# An antibody on the aromatic face of a cold-shock protein

The target, a cold-shock protein from Streptomycetaceae, offers a patch of exposed aromatic rings on its beta strands, bordered by charged loops and a short helix. An antibody Fv covers this surface, and each design below adds one mutation to the best design so far. All structures and changes in binding are computed, not measured.

Target: MSYDNKAEGQVKWFNSEKGFGFIAQDSEPDKPLPDVFVHYSAIIVEPGKYRELVDGQRVRFLITRGQKGLQAEEVEPLSKPVQGAHHRH

Starting antibody: VH: EVQLQQPGPVLVKPGASVRMSCKASGYTLQDYDLNWVKQSHGKSLEWIGIIINYIGKIKYNQKFKGKATLTVDTSSSTAYMELNSLTSEDSAVYYCTRDGFIGDEFRLMAYWGQGTSVTVSS VL: DVVLTQTPLSLPVNIGDQASISCKSTKSLLEGEEVTFLDWYLQKPGQSPQLLIYLASNRYSGVPDRFSGSGSGTDFTLKISRVEAEDLGVYYCFQWFSSYTFGSGTKLEIK

This is the structural model for those sequences.
Amino acid sequence: MSYDNKAEGQVKWFNSEKGFGFIAQDSEPDKPLPDVFVHYSAIIVEPGKYRELVDGQRVRFLITRGQKGLQAEEVEPLSKPVQGAHHRH
Amino acid sequence: EVQLQQPGPVLVKPGASVRMSCKASGYTLQDYDLNWVKQSHGKSLEWIGIIINYIGKIKYNQKFKGKATLTVDTSSSTAYMELNSLTSEDSAVYYCTRDGFIGDEFRLMAYWGQGTSVTVSS
Amino acid sequence: DVVLTQTPLSLPVNIGDQASISCKSTKSLLEGEEVTFLDWYLQKPGQSPQLLIYLASNRYSGVPDRFSGSGSGTDFTLKISRVEAEDLGVYYCFQWFSSYTFGSGTKLEIK
């Protein structure tokens, strides 16, 4: 797999108080891909914005191999969070 | 190297307030989270709260809401904790502690100050 | 709140013995099927606590490989394969899943 291939996915969960979460990769329905760990330091943000994600947010990212499995780097948010996700309990 | 410098022992009267410092060196204070921990003599450790710098948020243990106030002065690289309305139950050693995250390793409370002993006596 | 119960409270050993310390949580510390928020600390006499094991089983940098952590969900174990004099002190488990709490401590001491 090429070093320059970027993946896309959706934030499965991100806990801002802990500073990390997991991304569910986009995949074919019959070929699921493993979830990818994301730490806040890998998140690309505009100046003055916090490095955080919300559940359900669309992202683009690079995948590397870390000690604990797949890890995301250069994580770019592609959209604002879905309104309904904000109101869930 | 990373150091968290805390003042030595303090003696205070019941009902007073105390403000203790945690001076950071060897890193940029606002780039890392900072916790405070209480250890009463002969008792376990209690987490007081955390300054989560990357989102500008402070979270308190519910037990310490209204008792402890956490602040940071980035210009002096110093964090502070103030305890109000002191009683004998507040006599303890108070630690400040920082995470040790480096790269893909995340480690809560990897660096500890030496602690400040607070004695509340009438 | 999540309560962590450590056993035993006191663990007398001889140098060279294996030691095993239990920590049980009233709630599962696993988030999202991926991460278990349980750490272990050692406080040697007269010192600040030091991190040994993070996220149930990972040794912190510089921690000897005679220390190992295991467990999942609610039941956790810290093992020391061969106790040395510098291992004496009080061991605390700590959870940061929610409410961030410490266990009651286990004192490792010489028989």

The prefixes H: and L: mark the antibody's heavy and light chains, and unprefixed residues belong to the target. Numbering is sequential along each chain.

## Around Glu17, Lys18 and Trp13

The first design puts tyrosine in place of H:Ile52, a CDR-H2 residue that rests against Glu17. The result is likely a poorer binder than the starting antibody. No reliable pose emerges, so the new contacts are unknown, though the ring may be too bulky here. Isoleucine stays.

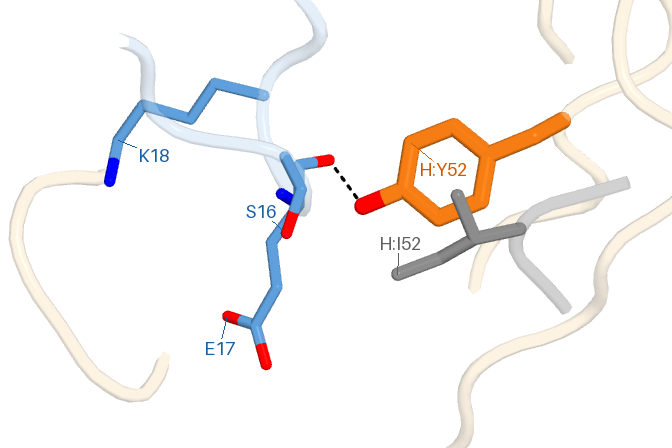
Tyrosine in place of H:Ile52 near Ser16, Glu17 and Lys18, with the old side chain gray, the new one orange and target residues blue. Here and below, any dashes link polar atoms that lie close in one sampled model; the text goes by what most predictions agree on, which may be fewer bonds.

Next comes leucine in place of L:Phe37, which lies against Lys18 and Phe20 from CDR-L1. This design is predicted to bind better than the start, and the mutation is kept. Leucine touches the same partners. Across the interface, H:Tyr54 gains hydrogen bonds to the backbones of Glu17 and Arg51, while H:Ile55 meets Glu17 and gives up its backbone hydrogen bond to Tyr50. The smaller side chain may let the antibody settle more comfortably.

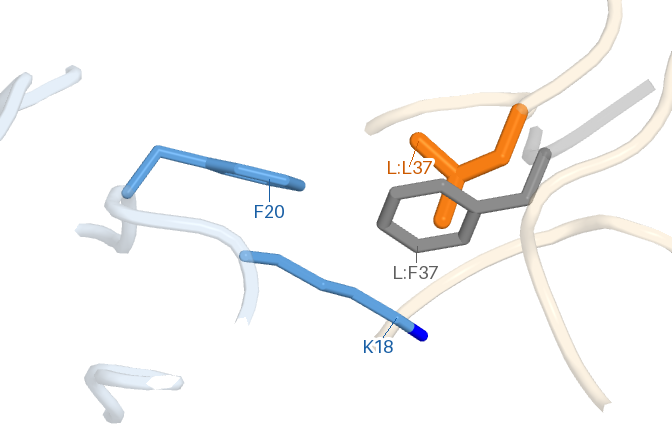
Leucine in place of L:Phe37, beside Lys18 and Phe20.

In the same loop, aspartate goes in place of L:Gly32, which only grazes Trp13. Predicted binding is greatly impaired, so glycine remains. Aspartate makes fuller contact with Trp13, but pressing a carboxylate against an aromatic ring may cost it favorable contact with water. The loop may also need glycine's flexibility.

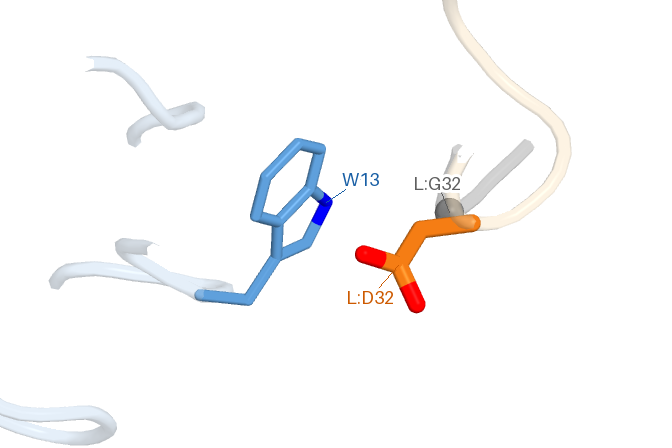
Aspartate in place of L:Gly32, beside Trp13.

## CDR-H3 behind the contact surface

Phenylalanine in place of H:Arg107 changes a residue with no lasting target contact. Modelled in the complex, this variant appears to be a stronger binder and becomes the best design so far. The new ring has no steady partner on the target either. However, H:Phe101 now meets Tyr40, and H:Asp104 touches Phe37 and hydrogen-bonds to the Gln67 backbone, while L:Leu55 leaves Lys68. The benefit is probably indirect, through the shape of CDR-H3.

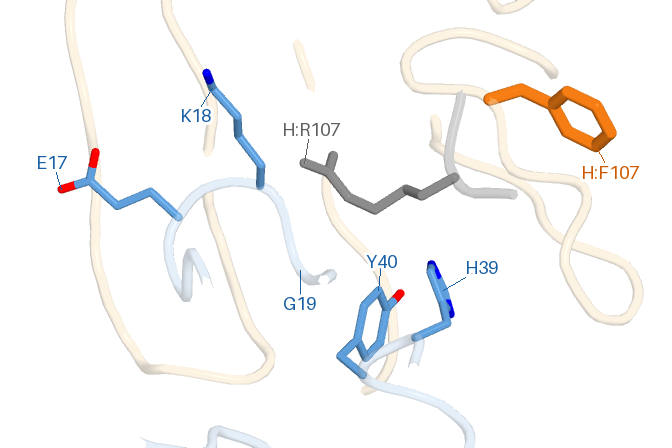
Phenylalanine in place of H:Arg107, with Glu17, Lys18, His39 and Tyr40.

Asparagine in place of H:Ile102 alters another residue without a steady hold on the target. Set against the best design so far, its computed binding is superior, and it is carried forward. Asparagine also makes no stable contact, so the contacts do not explain the gain. A polar side chain may simply suit this spot in the loop.

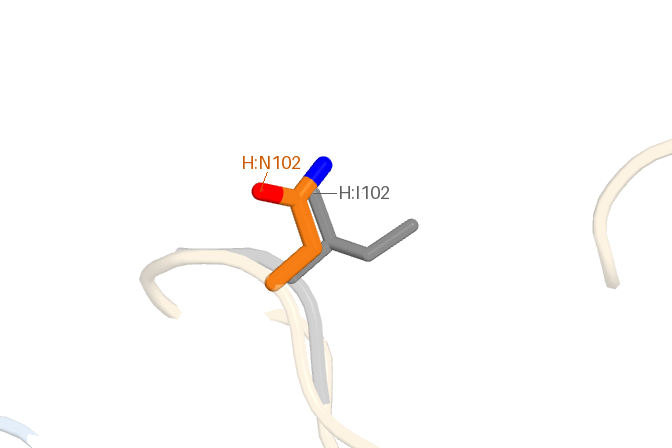
Asparagine in place of H:Ile102, with no target residue near enough to draw.

## The Trp13 edge

Aspartate in place of L:Gly32 returns on this updated antibody, where glycine still just brushes Trp13. It is likely a poorer binder than the best design so far and is dropped. Aspartate again leans on Trp13. L:Trp96 gains a backbone hydrogen bond to Lys18, but L:Glu34 loses its hydrogen bond to Trp13. Losing in both backgrounds suggests a local problem, perhaps including extra negative charge in an already acidic loop.

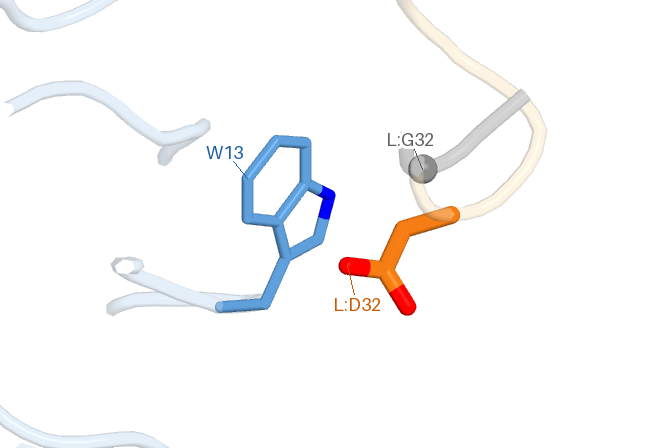
Aspartate in place of L:Gly32 in the updated antibody, beside Trp13.

## CDR-H3 between the short helix and the Lys68 loop

The next mutation is aspartate in place of H:Phe101, whose ring lies across His39, Tyr40 and Ser41. It is predicted to bind far worse than the best design so far and is discarded. Aspartate finds no steady partner, and H:Asp104 stops packing against Phe37, Gly66 and Gln67, although H:Phe106 reaches Lys68. The ring seems both to cover the helix and to brace its own loop.

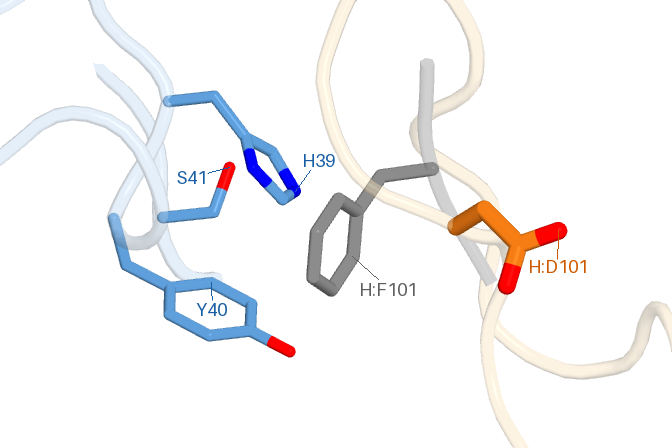
Aspartate in place of H:Phe101, near His39, Tyr40 and Ser41.

Tryptophan in place of H:Phe106 enlarges a ring nestled among Phe20, Phe37 and His39. Modelled binding is impaired, so phenylalanine stays. Tryptophan keeps Phe37 but trades the others for Lys68. Despite new contacts elsewhere with Lys68 and Gln71, H:Phe101 slips off Tyr40 and Ser41, and H:Asp104 off Phe37. The larger ring probably fits this aromatic cluster poorly.

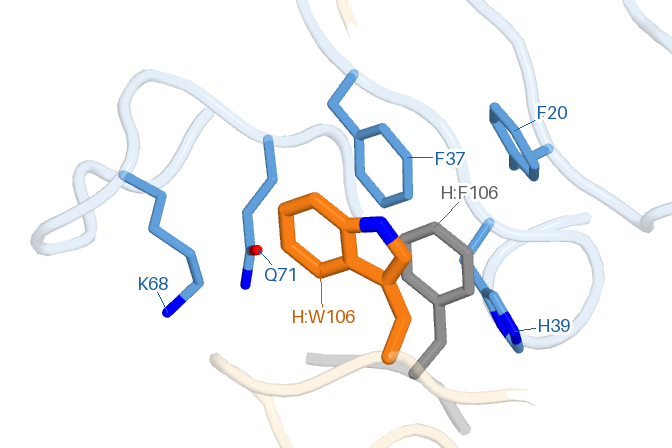
Tryptophan in place of H:Phe106, with Phe20, Phe37, His39 and Lys68.

Tyrosine in place of H:Phe101 adds a hydroxyl to the ring covering His39, Tyr40 and Ser41. In the modelled complex, this looks like a weaker binder, and it is not kept. Tyrosine holds only His39, and H:Asp104 loses its Lys68 salt bridge and some packing. Together with the aspartate result, this suggests that the position prefers a wholly nonpolar ring.

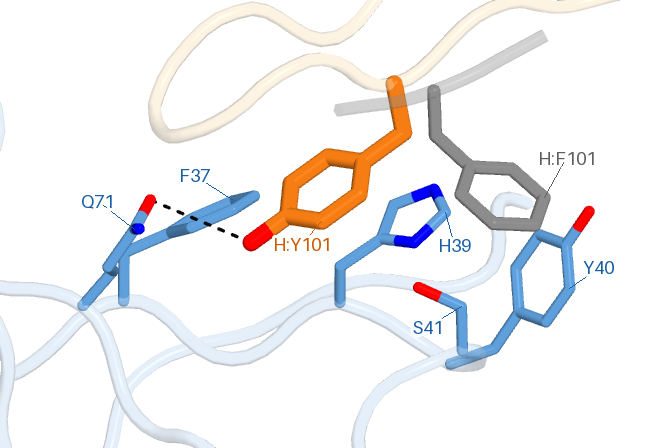
Tyrosine in place of H:Phe101, with Phe37, His39, Tyr40 and Ser41.

Glutamate in place of H:Asp104 lengthens an acidic side chain. The aspartate sits against Phe37, Gly66, Gln67 and Lys68 and forms a salt bridge with Lys68. It also hydrogen-bonds to the backbones of Gln67 and Lys68, while its own backbone bonds to Lys68 and Gln71. Compared with the best design so far, the variant's predicted binding is inferior, and aspartate remains. Glutamate retains only the Gly66 contact. The charge is the same, but the extra carbon probably pushes it out of register.

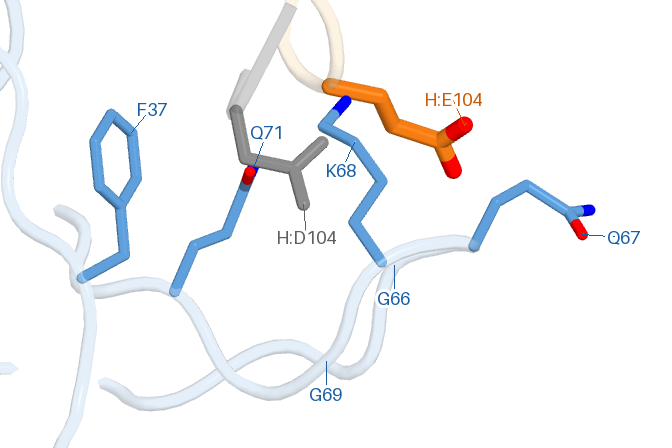
Glutamate in place of H:Asp104, with Phe37, Gly66, Gln67, Lys68 and Gln71.

Proline then goes in place of H:Asp99, which hydrogen-bonds to Tyr40. This is expected to be a much poorer binder and is set aside. Proline makes no lasting contact, H:Phe101 loses Tyr40, H:Phe106 loses His39, and the salt bridge from H:Asp104 to Lys68 breaks. Beyond removing a hydrogen bond, proline's rigid backbone may distort the whole loop.

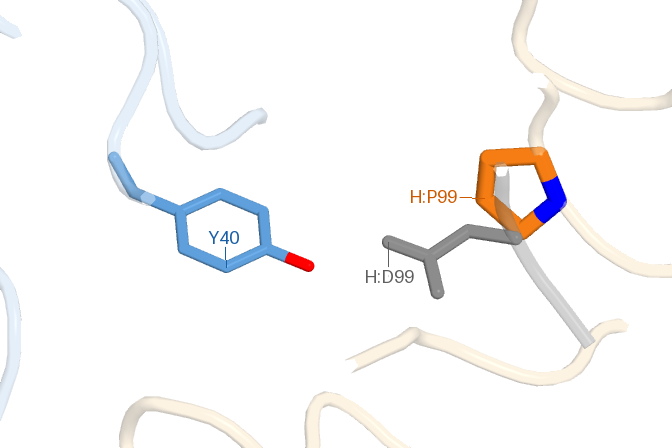
Proline in place of H:Asp99, near Tyr40.

Histidine in place of H:Asp104 puts a ring where the carboxylate grips Gln67 and Lys68. It is computed to bind worse than the best design so far, so aspartate stays again. Histidine touches Phe37, Lys68 and Gly69, hydrogen-bonds to the Leu70 backbone and keeps the backbone bond to Gln71. These contacts apparently cannot replace the salt bridge and the hydrogen bonds to Gln67 and Lys68, which glutamate also loses.

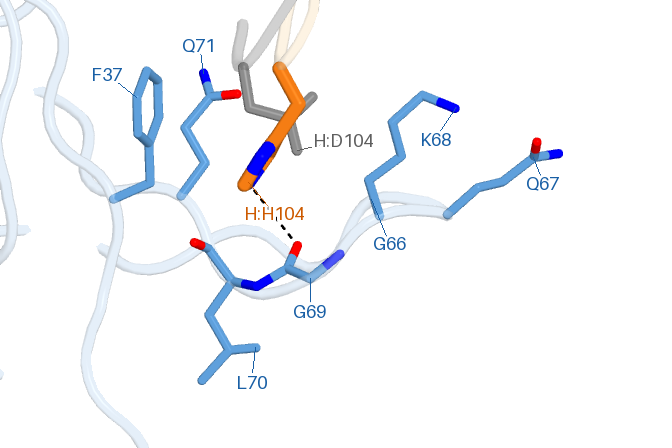
Histidine in place of H:Asp104, with Phe37 and the stretch from Gly66 to Gln71.

## Beside Tyr40, Gln67 and Phe22

In CDR-H1, lysine goes in place of H:Tyr32, which skims Tyr40. Predicted binding is impaired, and tyrosine is retained. Lysine likewise hardly reaches Tyr40, and L:Asn58 gains a contact with Lys68, so the contacts leave this result unexplained.

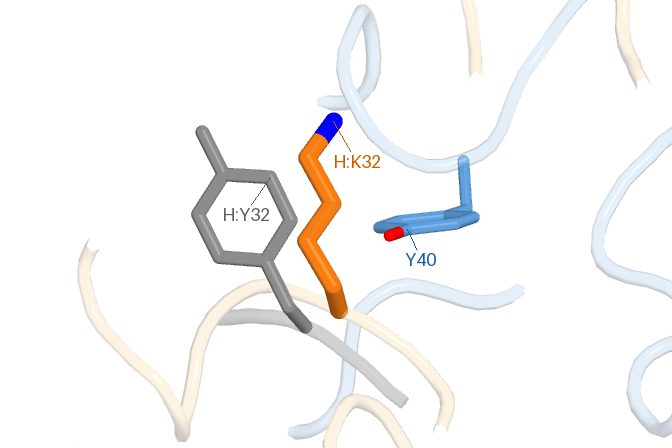
Lysine in place of H:Tyr32, near Tyr40.

Tyrosine in place of H:Glu105 changes a CDR-H3 residue that rests on Gln67. Modelled with the target, the variant seems a weaker binder and is dropped. Tyrosine touches both Gln67 and Lys68, and the H:Gly103 backbone bonds to Gln71. Yet H:Phe101 loses Tyr40 and Ser41, and H:Asp104 loses Phe37. As with tryptophan in place of H:Phe106, a gain near Lys68 seems to come at the expense of the helix.

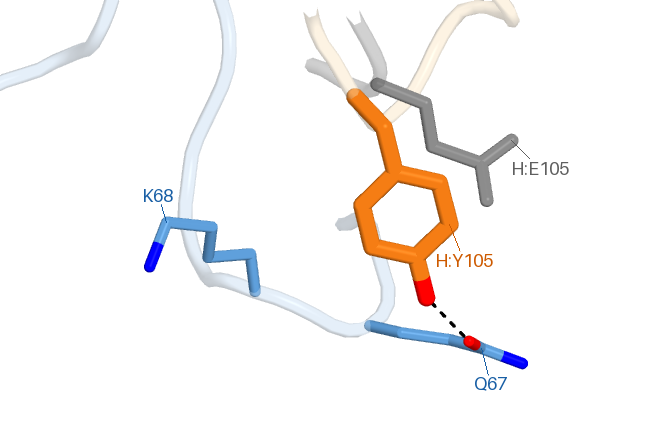
Tyrosine in place of H:Glu105, beside Gln67 and Lys68.

Methionine in place of L:Val35 lengthens a CDR-L1 side chain seated on Phe20 and Phe22. Against the best design so far, its computed binding is far inferior, so valine stays. Methionine touches the same rings, and the light chain gains contacts with Lys18 and Lys68. But H:Phe101 loses Tyr40, and H:Asp104 loses Phe37 and its backbone hydrogen bond to Lys68. The added length may tilt the antibody enough to loosen CDR-H3.

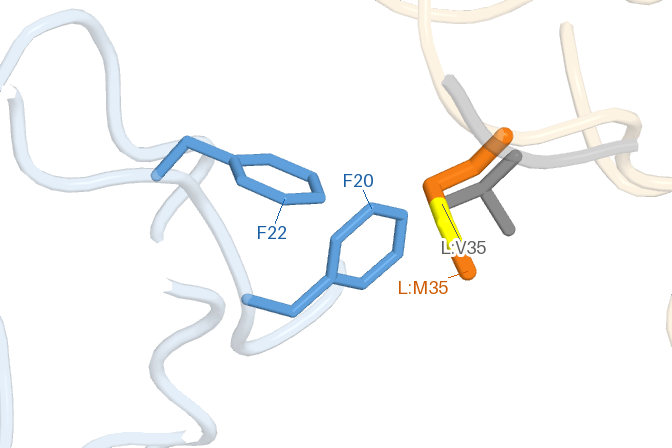
Methionine in place of L:Val35, against Phe20 and Phe22.

## The whole interface

The best design overall carries leucine in place of L:Phe37, phenylalanine in place of H:Arg107 and asparagine in place of H:Ile102. It is predicted to bind far better than the start, and its interface is modelled with confidence.

Final antibody: VH: EVQLQQPGPVLVKPGASVRMSCKASGYTLQDYDLNWVKQSHGKSLEWIGIIINYIGKIKYNQKFKGKATLTVDTSSSTAYMELNSLTSEDSAVYYCTRDGFNGDEFFLMAYWGQGTSVTVSS VL: DVVLTQTPLSLPVNIGDQASISCKSTKSLLEGEEVTLLDWYLQKPGQSPQLLIYLASNRYSGVPDRFSGSGSGTDFTLKISRVEAEDLGVYYCFQWFSSYTFGSGTKLEIK

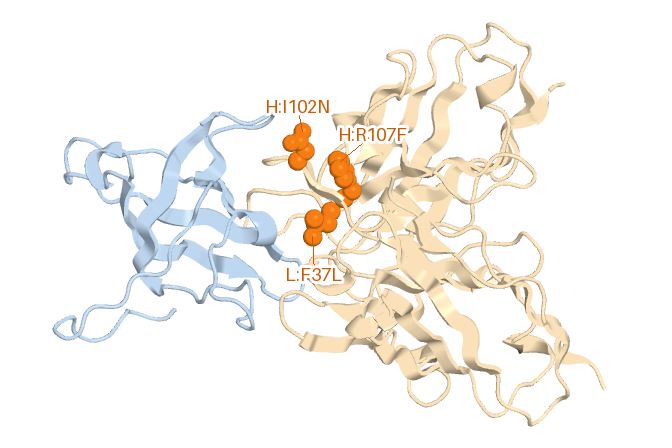
The final complex, with the target pale blue, the antibody pale orange and the mutated side chains as orange spheres.

On the target's aromatic face, the predictions favor nonpolar side chains of closely matched size: L:Val35 on Phe20 and Phe22, L:Leu37 on Lys18 and Phe20, and H:Phe106 among Phe20, Phe37 and His39. At the helix, they favor the plain ring of H:Phe101 and a hydrogen bond from H:Asp99. At the Lys68 loop, they favor the short carboxylate of H:Asp104.

Around the rim, H:Ile52 rests on Glu17, which forms salt bridges with H:Lys57 and H:Lys59. H:Tyr54 bonds to the target's backbone, and L:Glu31 and L:Glu34 pair with Lys18 and Lys12. Of these rim positions, only H:Ile52 is tested by mutation.

The predictions argue against extra bulk at packed positions, aspartate in place of L:Gly32, lysine in place of H:Tyr32 and proline in place of H:Asp99. They favor a CDR-H3 that holds the helix and the Lys68 loop at once, along with H:Asn102 and H:Phe107, which help without any steady contact with the target.